Biochemist: A phenylalanine on a beta strand, with a leucine and several charged side chains nearby, marks this site on the mitochondrial export protein Som1 from leotiomyceta.

The target sequence, possibly a single domain, is: MAPLTAAFPPSKLEEQIQYLPNGRRRKQPVNLKECELKELVQYKCDLDGPKEDPKSKVQCEPILRLFRKCANGLTVETTSWEAESC

The starting minibinder is: EKIYEIEDKELFEDFAKTSETEGLFIEMDDGYFYRVMARKIGNKLEFIVFDSNGEEINRFYWILID

This is the structural model for those sequences.
């Protein structure tokens, strides 16, 4: 019983990270609160205007994403999870 | 056509190394989390998204600009 799915909601994050890619449960439970918080700024870029219009401009906006890097090497995005946990 | 750029080389390298051994979970624009594998291709990270059978269902890229 290891409900590994291609996609899961934030409410399942803490459960799903306990499993390895092969479906086996980790020997050491992962506690996200103990993992090191890392911040990542990305830029999401889109073309503002029609592609054929030479006046169209690429516009980029920054996106802050949060990750937890655990001692075992597991990396988990926690952008939404951090907001819920206060 | 969305393009994602990152400026943090340390994190860029770390993602590629981590996914080879322990796994990597990414939150996508649909609000869901996915298990992915990342590998470095020059200045890009290629993310491969898998289903529960281990079959690839999607790919996307982050570009290092530092």
């Amino acid at each position: 019983m290891a409900p590994l799915t291609a996609a899961f909601p934030p409410s399942k994050l803490e459960e799903q990270i306990q499993y390895l890619p092969n479906g086996r449960r980790r020997k050491q439970p992962v506690n996200l609160k103990e993992c090191e918080l890392k911040e990542l700024v990305q830029y999401k870029c889109d073309l503002d205007g029609p592609k054929e219009d030479p006046k169209s401009k690429v516009q980029c906006e920054p996106i802050l994403r949060l990750f937890r890097k655990c001692a075992n090497g597991l990396t988990v995005e926690t952008t939404s999870w951090e907001a819920e946990s206060c | 056509e969305k393009i994602y750029e990152i400026e943090d080389k340390e994190l860029f390298e770390d993602f590629a190394k981590t996914s080879e051994t322990e796994g990597l979970f990414i939150e996508m624009d649909d609000g869901y989390f996915y298990r992915v594998m990342a590998r470095k291709i020059g200045n890009k990270l290629e993310f491969i998204v898998f289903d529960s059978n281990g079959e690839e269902i999607n790919r996307f890229y982050w570009i290092l600009i530092d």

Structural biologist: Every structure and every effect on binding here comes from computation rather than experiment. Substitutions are always in the binder, and the residues they touch belong to the target.

Biochemist: What does Lys2→Arg + Glu7→Gln do?

Structural biologist: Lys2, on the first strand, rests against target Lys44, and loop residue Glu7 against Tyr43. Predicted affinity is essentially unchanged, so the start remains the running best. Arg2 forms a salt bridge with Asp46 but sits near positive Lys44, effects that may cancel. Gln7 still meets Tyr43.

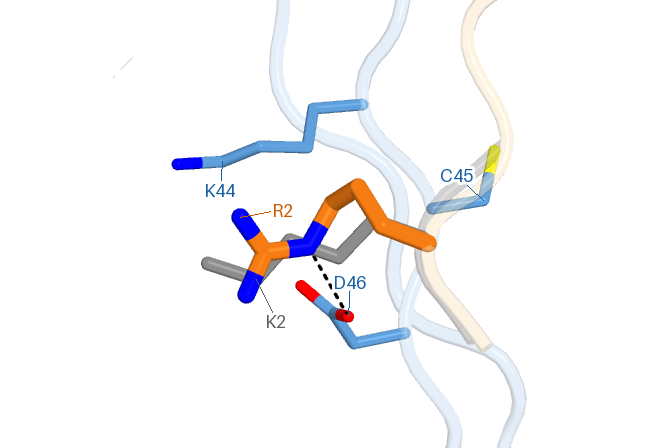
Lys2→Arg beside target Lys44 and Asp46, with the old side chain gray, the new one orange and target residues blue. In every panel, a dashed line is a polar contact in that particular model; the discussion ignores those that don't recur across predictions.

Biochemist: And Glu5→Tyr + Glu27→Thr?

Structural biologist: Glu5 pairs its backbone with target Tyr43. Glu27, on the second strand, hydrogen-bonds to Arg65, Glu77 and Ser80. The variant is predicted to bind more tightly and becomes the running best. Tyr5 keeps the pairing and adds packing against Tyr43 and Cys45, while Thr27 bonds to Arg65 and Glu77. Extra packing or less repulsion from Glu77 could be responsible.

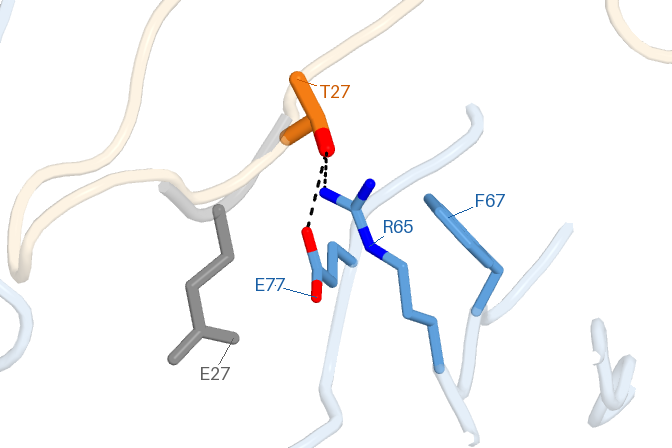
Glu27→Thr near target Arg65 and Glu77, with the old binder overlaid on the new pose.

Biochemist: What about Ile6→Val + Glu7→Lys + Gly23→Pro?

Structural biologist: Ile6 lies against target Leu40 and Gln42, Glu7 meets Tyr43, and loop residue Gly23 grazes Pro21, Arg26 and Leu74. This scores below the running best and is dropped. Val6 keeps its partners, Lys7 only brushes Val41, and Pro23 contacts Pro21. Lost Tyr43 packing or a stiffened loop may contribute.

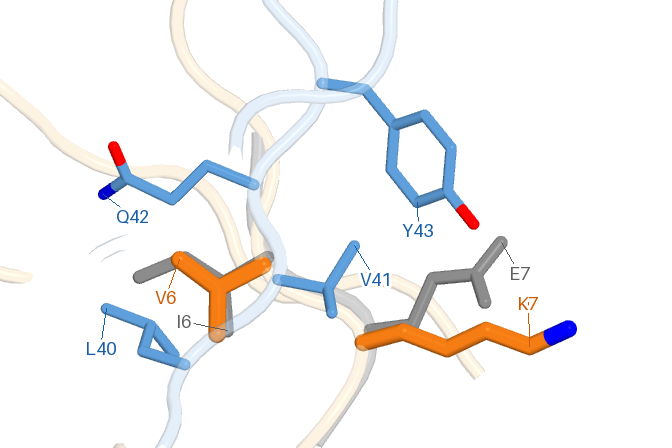
Ile6→Val + Glu7→Lys along target Leu40 to Tyr43.

Biochemist: How does Ile6→Leu + Leu11→Val + Glu22→Arg + Phe50→Trp fare?

Structural biologist: Ile6 and helix residue Leu11 share target Leu40, Glu22 touches Pro21, and Phe50 skims Ala6. Predicted affinity decreases, so none is kept. Leu6 lacks isoleucine's Gln42 contact, Val11 adds Phe67, Arg22 reaches Arg26, Asn72 and Leu74, and Trp50 stays peripheral. Binder Trp62 loses Phe67, so disturbed packing may outweigh the gains.

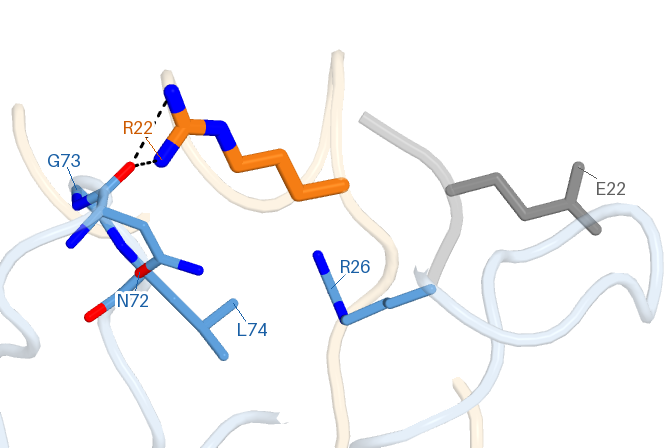
Glu22→Arg near target Arg26, Asn72 and Leu74, with the old binder overlaid on the new pose.

Biochemist: And Tyr4→Phe + Glu7→Met + Phe33→Val + Arg35→Asn?

Structural biologist: Tyr4 contacts target Gln42, Lys44 and Ile63, and Glu7 contacts Tyr43. On the third strand, Phe33 covers Phe8, Pro10, Leu13 and Glu77, while Arg35 bonds to Thr5 and Gln16. The variant scores about level with the running best, which stands. Met7 keeps Tyr43 and the others shed contacts, but Val33 retains backbone pairing with Phe8. Gains elsewhere may compensate.

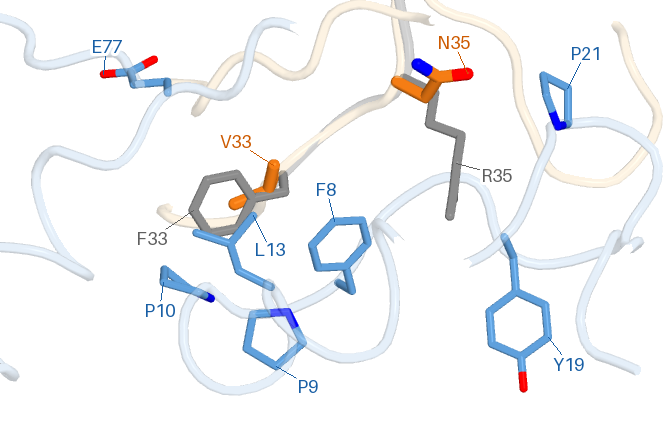
Phe33→Val + Arg35→Asn with target Phe8, Pro10, Leu13 and Pro21.

Biochemist: What follows from Phe15→Val + Ile26→Leu + Phe33→Val + Ser52→Glu?

Structural biologist: Helix residue Phe15 touches target Leu40 and Phe67, Ile26 runs alongside Leu74 to Glu77, Phe33 covers the Phe8 patch, and Ser52 has no steady partner. This design is more likely to bind, by the model, and is carried forward. The pose shifts: Val15 and Leu26 meet Phe67, Val33 holds Phe8 and Pro10, and Glu52 grazes Leu4. Binder Phe25 gains Leu13 and Gln16. Smaller side chains may let the surfaces settle together, though no single substitution can be credited.

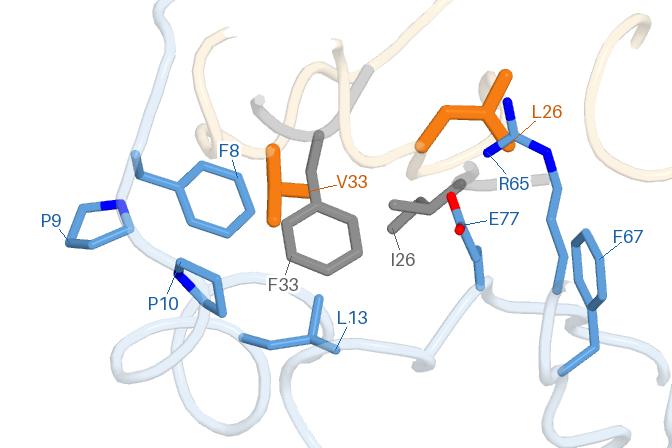
Phe33→Val + Ile26→Leu with target Phe8, Pro10, Phe67 and Glu77.

Biochemist: What about Tyr5→Gln + Leu11→Glu + Asp14→Lys?

Structural biologist: Tyr5 touches target Cys45, Leu11 lies against Lys38 and Leu40, and Asp14, on the helix, forms a salt bridge with Lys69. Predicted affinity decreases sharply, and the set is discarded. Gln5 preserves the strand pairing and Glu11 takes over the bridge, while Lys14 hardly reaches Lys69. Placing a charge against Leu40, and a lysine near another lysine, is plausibly costly.

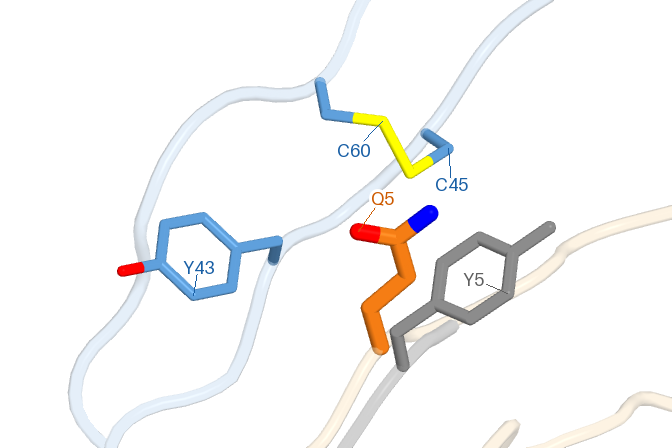
Tyr5→Gln beside target Tyr43 and Cys45.

Biochemist: And Glu7→Lys + Val15→Ile + Thr27→Asn?

Structural biologist: Glu7 meets target Tyr43, Val15 meets Phe67, and the Thr27 backbone bonds to Glu77. This scores far below the running best and is dropped. Lys7 keeps Tyr43, but Ile15 leaves Phe67, Asn27 finds no stable partner, and binder Phe25 loses Phe8 and Leu13. That widespread loosening probably explains the drop.

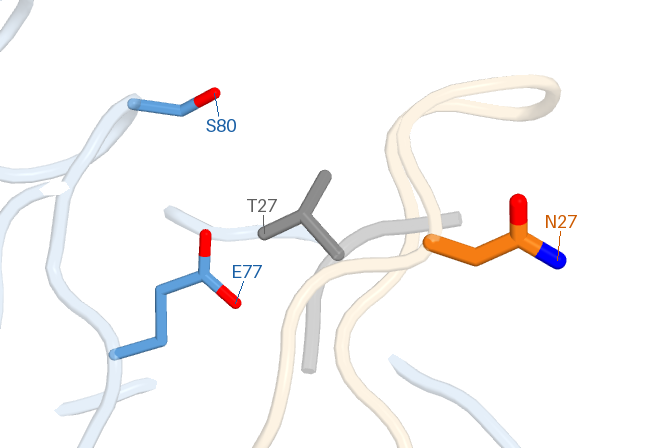
Thr27→Asn near target Glu77 and Ser80.

Biochemist: What does Ser19→Ala + Thr27→Glu + Leu45→Met do?

Structural biologist: Of these, only Thr27 has a steady contact, with target Glu77. The step is expected to enhance affinity and gives the new running best. Glu27 bonds to Arg65, Glu77, Thr79 and Ser80, a network that may outweigh repulsion from Glu77 in this pose. Ala19 and Met45 remain off the interface, though they could act through the fold.

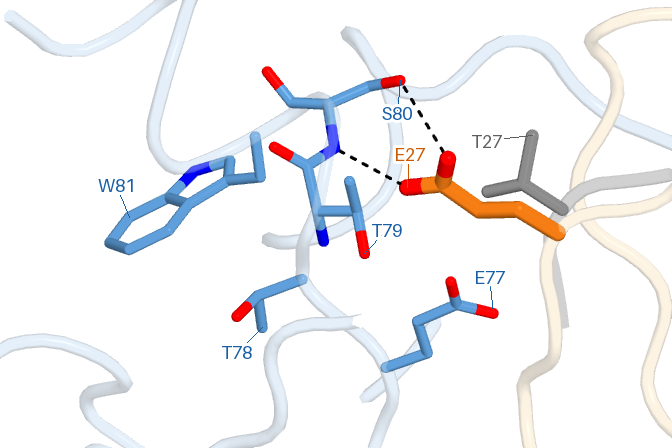
Thr27→Glu beside target Glu77, Thr79 and Ser80.

Biochemist: How about Ile6→His + Asp14→Trp?

Structural biologist: Ile6 sits on target Leu40 and Gln42, and Asp14 pairs with Lys69. The variant is predicted to bind much more weakly and is set aside. His6 keeps the same neighbors, and Trp14 spreads across Lys38, Phe67, Lys69 and Thr75. That bulk apparently cannot offset a lost salt bridge, a more polar residue against Leu40, or both.

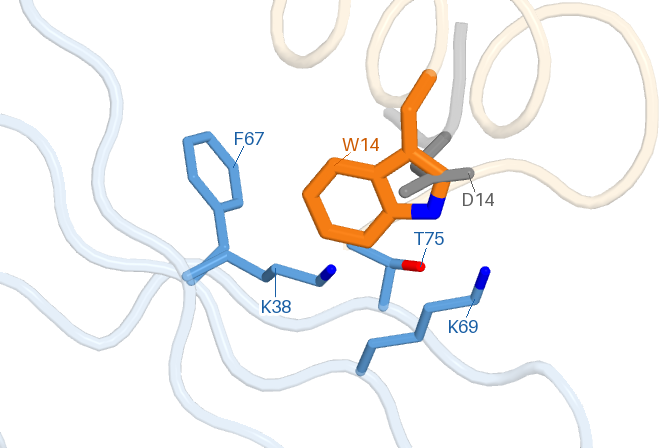
Asp14→Trp among target Lys38, Phe67, Lys69 and Thr75.

Biochemist: And Glu27→Asp + Tyr32→Leu + Met37→Val?

Structural biologist: Glu27 holds its network around target Ser80, Tyr32 covers Ala7 and Phe8, and Met37 has no steady contact. Predicted affinity hardly moves, so the running best stays. Asp27 keeps most of the bonds, Leu32 covers the same pair, and Val37 brushes Leu4. Similar chemistry seems to serve equally well.

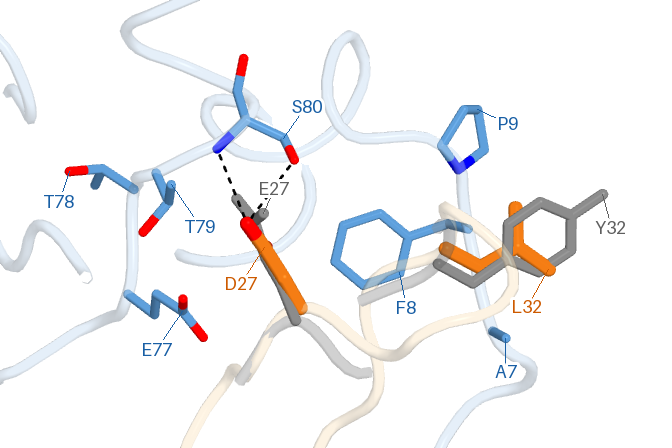
Glu27→Asp + Tyr32→Leu with target Ala7, Phe8, Glu77 and Ser80.

Biochemist: What about Glu7→Lys + Phe50→Tyr + Glu52→Ser?

Structural biologist: Glu7 now only grazes target Tyr43, Glu52 skims Leu4, and Phe50 lacks a partner. The design is about as likely to bind, by the model, and is not adopted. Lys7 makes no stable contact, Tyr50 reaches Ala2, and Ser52 still skims Leu4. These positions look peripheral with such side chains.

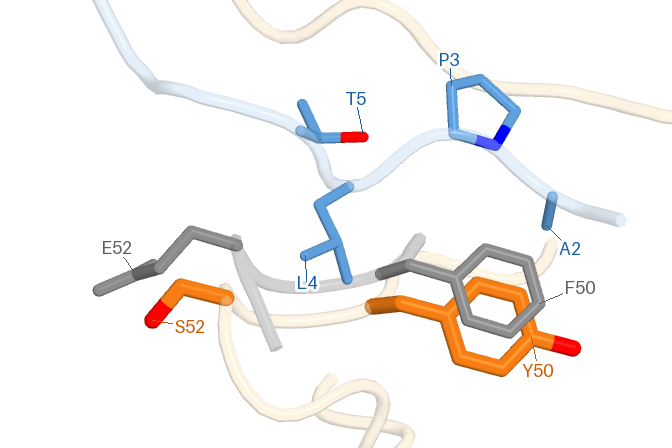
Phe50→Tyr + Glu52→Ser near target Ala2 and Leu4.

Biochemist: And Ile3→Glu + Val33→Ala?

Structural biologist: Ile3 lightly touches target Tyr43 and Lys44, while Val33 contacts Phe8 and Pro10. No clear change in affinity is expected, and the running best holds. Glu3 stays marginal. Ala33 loses Pro10 but keeps the backbone bond to Phe8, which may matter more than side-chain size.

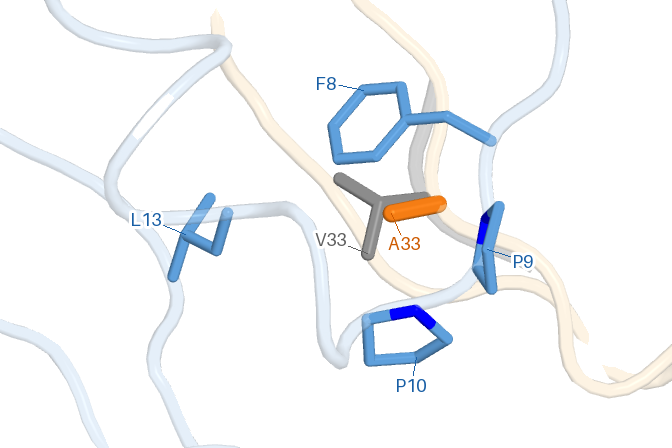
Val33→Ala beside target Phe8 and Pro10.

Biochemist: How does Glu7→Leu + Glu27→Asn fare?

Structural biologist: Glu7 skims target Tyr43, and Glu27 makes its hydrogen bonds close to negative Glu77. Predicted affinity increases, and both are kept. Leu7 settles against Tyr43, Asn27 preserves the network without the charge, and binder Leu24 and Trp62 gain Phe67. Either substitution could help. Asn27 had no steady contact in its earlier combination, so its fit seems to depend on context.

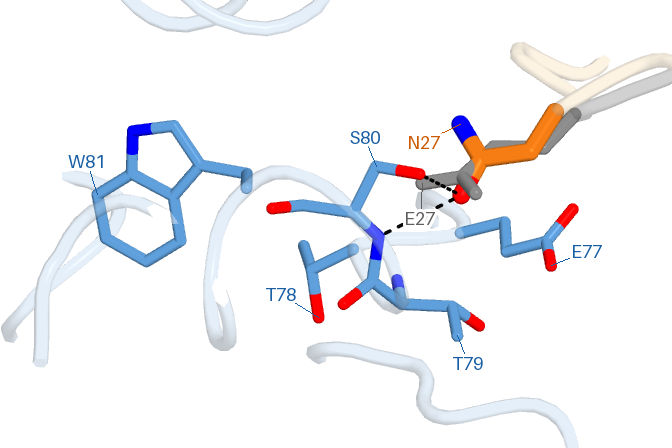
Glu27→Asn beside target Glu77, Thr79 and Ser80.

Biochemist: What does Glu22→Gln + Phe25→Glu do?

Structural biologist: Glu22 forms a salt bridge with target Arg26. Phe25, on the second strand, nestles among Phe8, Leu13, Gln16, Ile17 and Val76 and pairs its backbone with Glu77. The pair is expected to reduce affinity and is dropped. Gln22 still hydrogen-bonds to Arg26, but Glu25 retains only Phe8. A carboxylate probably suits that largely hydrophobic pocket poorly.

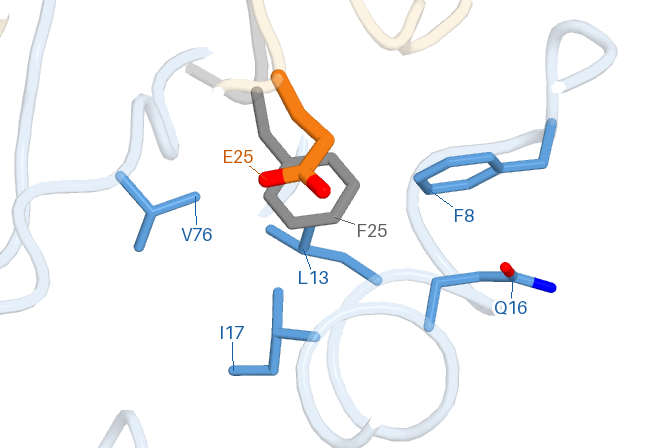
Phe25→Glu among target Phe8, Leu13, Ile17 and Val76.

Biochemist: And Leu11→Tyr + Asp14→Glu?

Structural biologist: Leu11 rests on target Lys38 and Leu40, and Asp14 pairs with Lys69. This is far less likely to bind, by the model, so neither is kept. Glu14 preserves the salt bridge and Tyr11 meets Leu40 and Phe67, but binder Val15 loses Phe67 and binder Thr18 loses its bond to Thr75. The larger side chains may displace the helix.

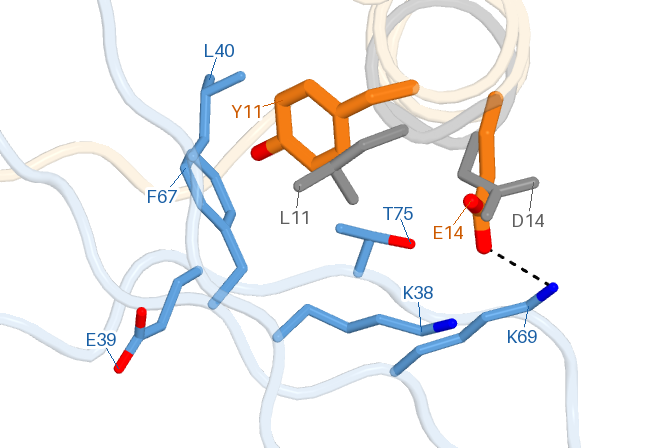
Leu11→Tyr + Asp14→Glu with target Leu40, Phe67 and Lys69.

Biochemist: What about Glu22→Trp + Trp62→Asn?

Structural biologist: Glu22 contacts target Pro21 and Arg26, and Trp62, on the sixth strand, spans Leu40, Gln42, Arg65 and Phe67. The variant scores far below the running best and is discarded. Trp22 lies against Leu20, Arg26 and Leu74, while Asn62 only bonds to Gln42. Losing the broad aromatic cover, the salt bridge or both is the likely cause.

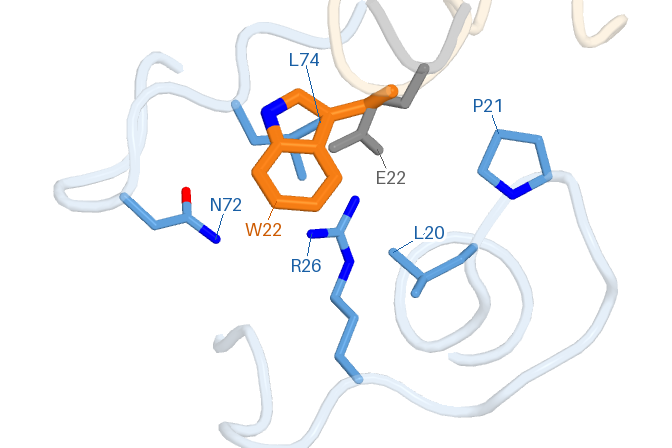
Glu22→Trp near target Leu20, Arg26 and Leu74.

Biochemist: Which design is best overall?

Structural biologist: The one carrying Glu5→Tyr + Glu7→Leu + Phe15→Val + Ser19→Ala + Ile26→Leu + Glu27→Asn + Phe33→Val + Leu45→Met + Ser52→Glu. It scores far above the start, and its interface is confidently predicted.

Its sequence is: EKIYYILDKELFEDVAKTAETEGLFLNMDDGYVYRVMARKIGNKMEFIVFDENGEEINRFYWILID

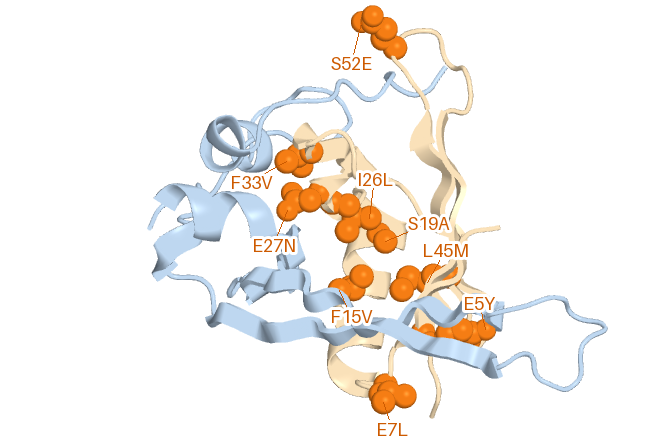
The whole final complex, with the target pale blue, the binder pale orange and side chains that differ from the start as orange spheres.

Biochemist: So what does this target want from a binder?

Structural biologist: Substitutions come in groups, so individual preferences are inferences. The predictions favor backbone pairing from binder positions 5, 25 and 33 to target Tyr43, Glu77 and Phe8, with side-chain size flexible at 33. They favor hydrophobic cover over target Leu40 and Phe67, supplied by Ile6, Leu11, Val15, Leu26 and Trp62, along with Leu7 against Tyr43 and Phe25 in the pocket by Leu13.

Among polar contacts, they favor binder Asp14 opposite Lys69, Glu22 opposite Arg26, and a hydrogen-bonding residue at 27 that reaches Ser80, neutral asparagine in the best design. They argue against charge at binder positions 11 and 25, extra bulk at 11, 14 and 15, and a small polar residue at 62.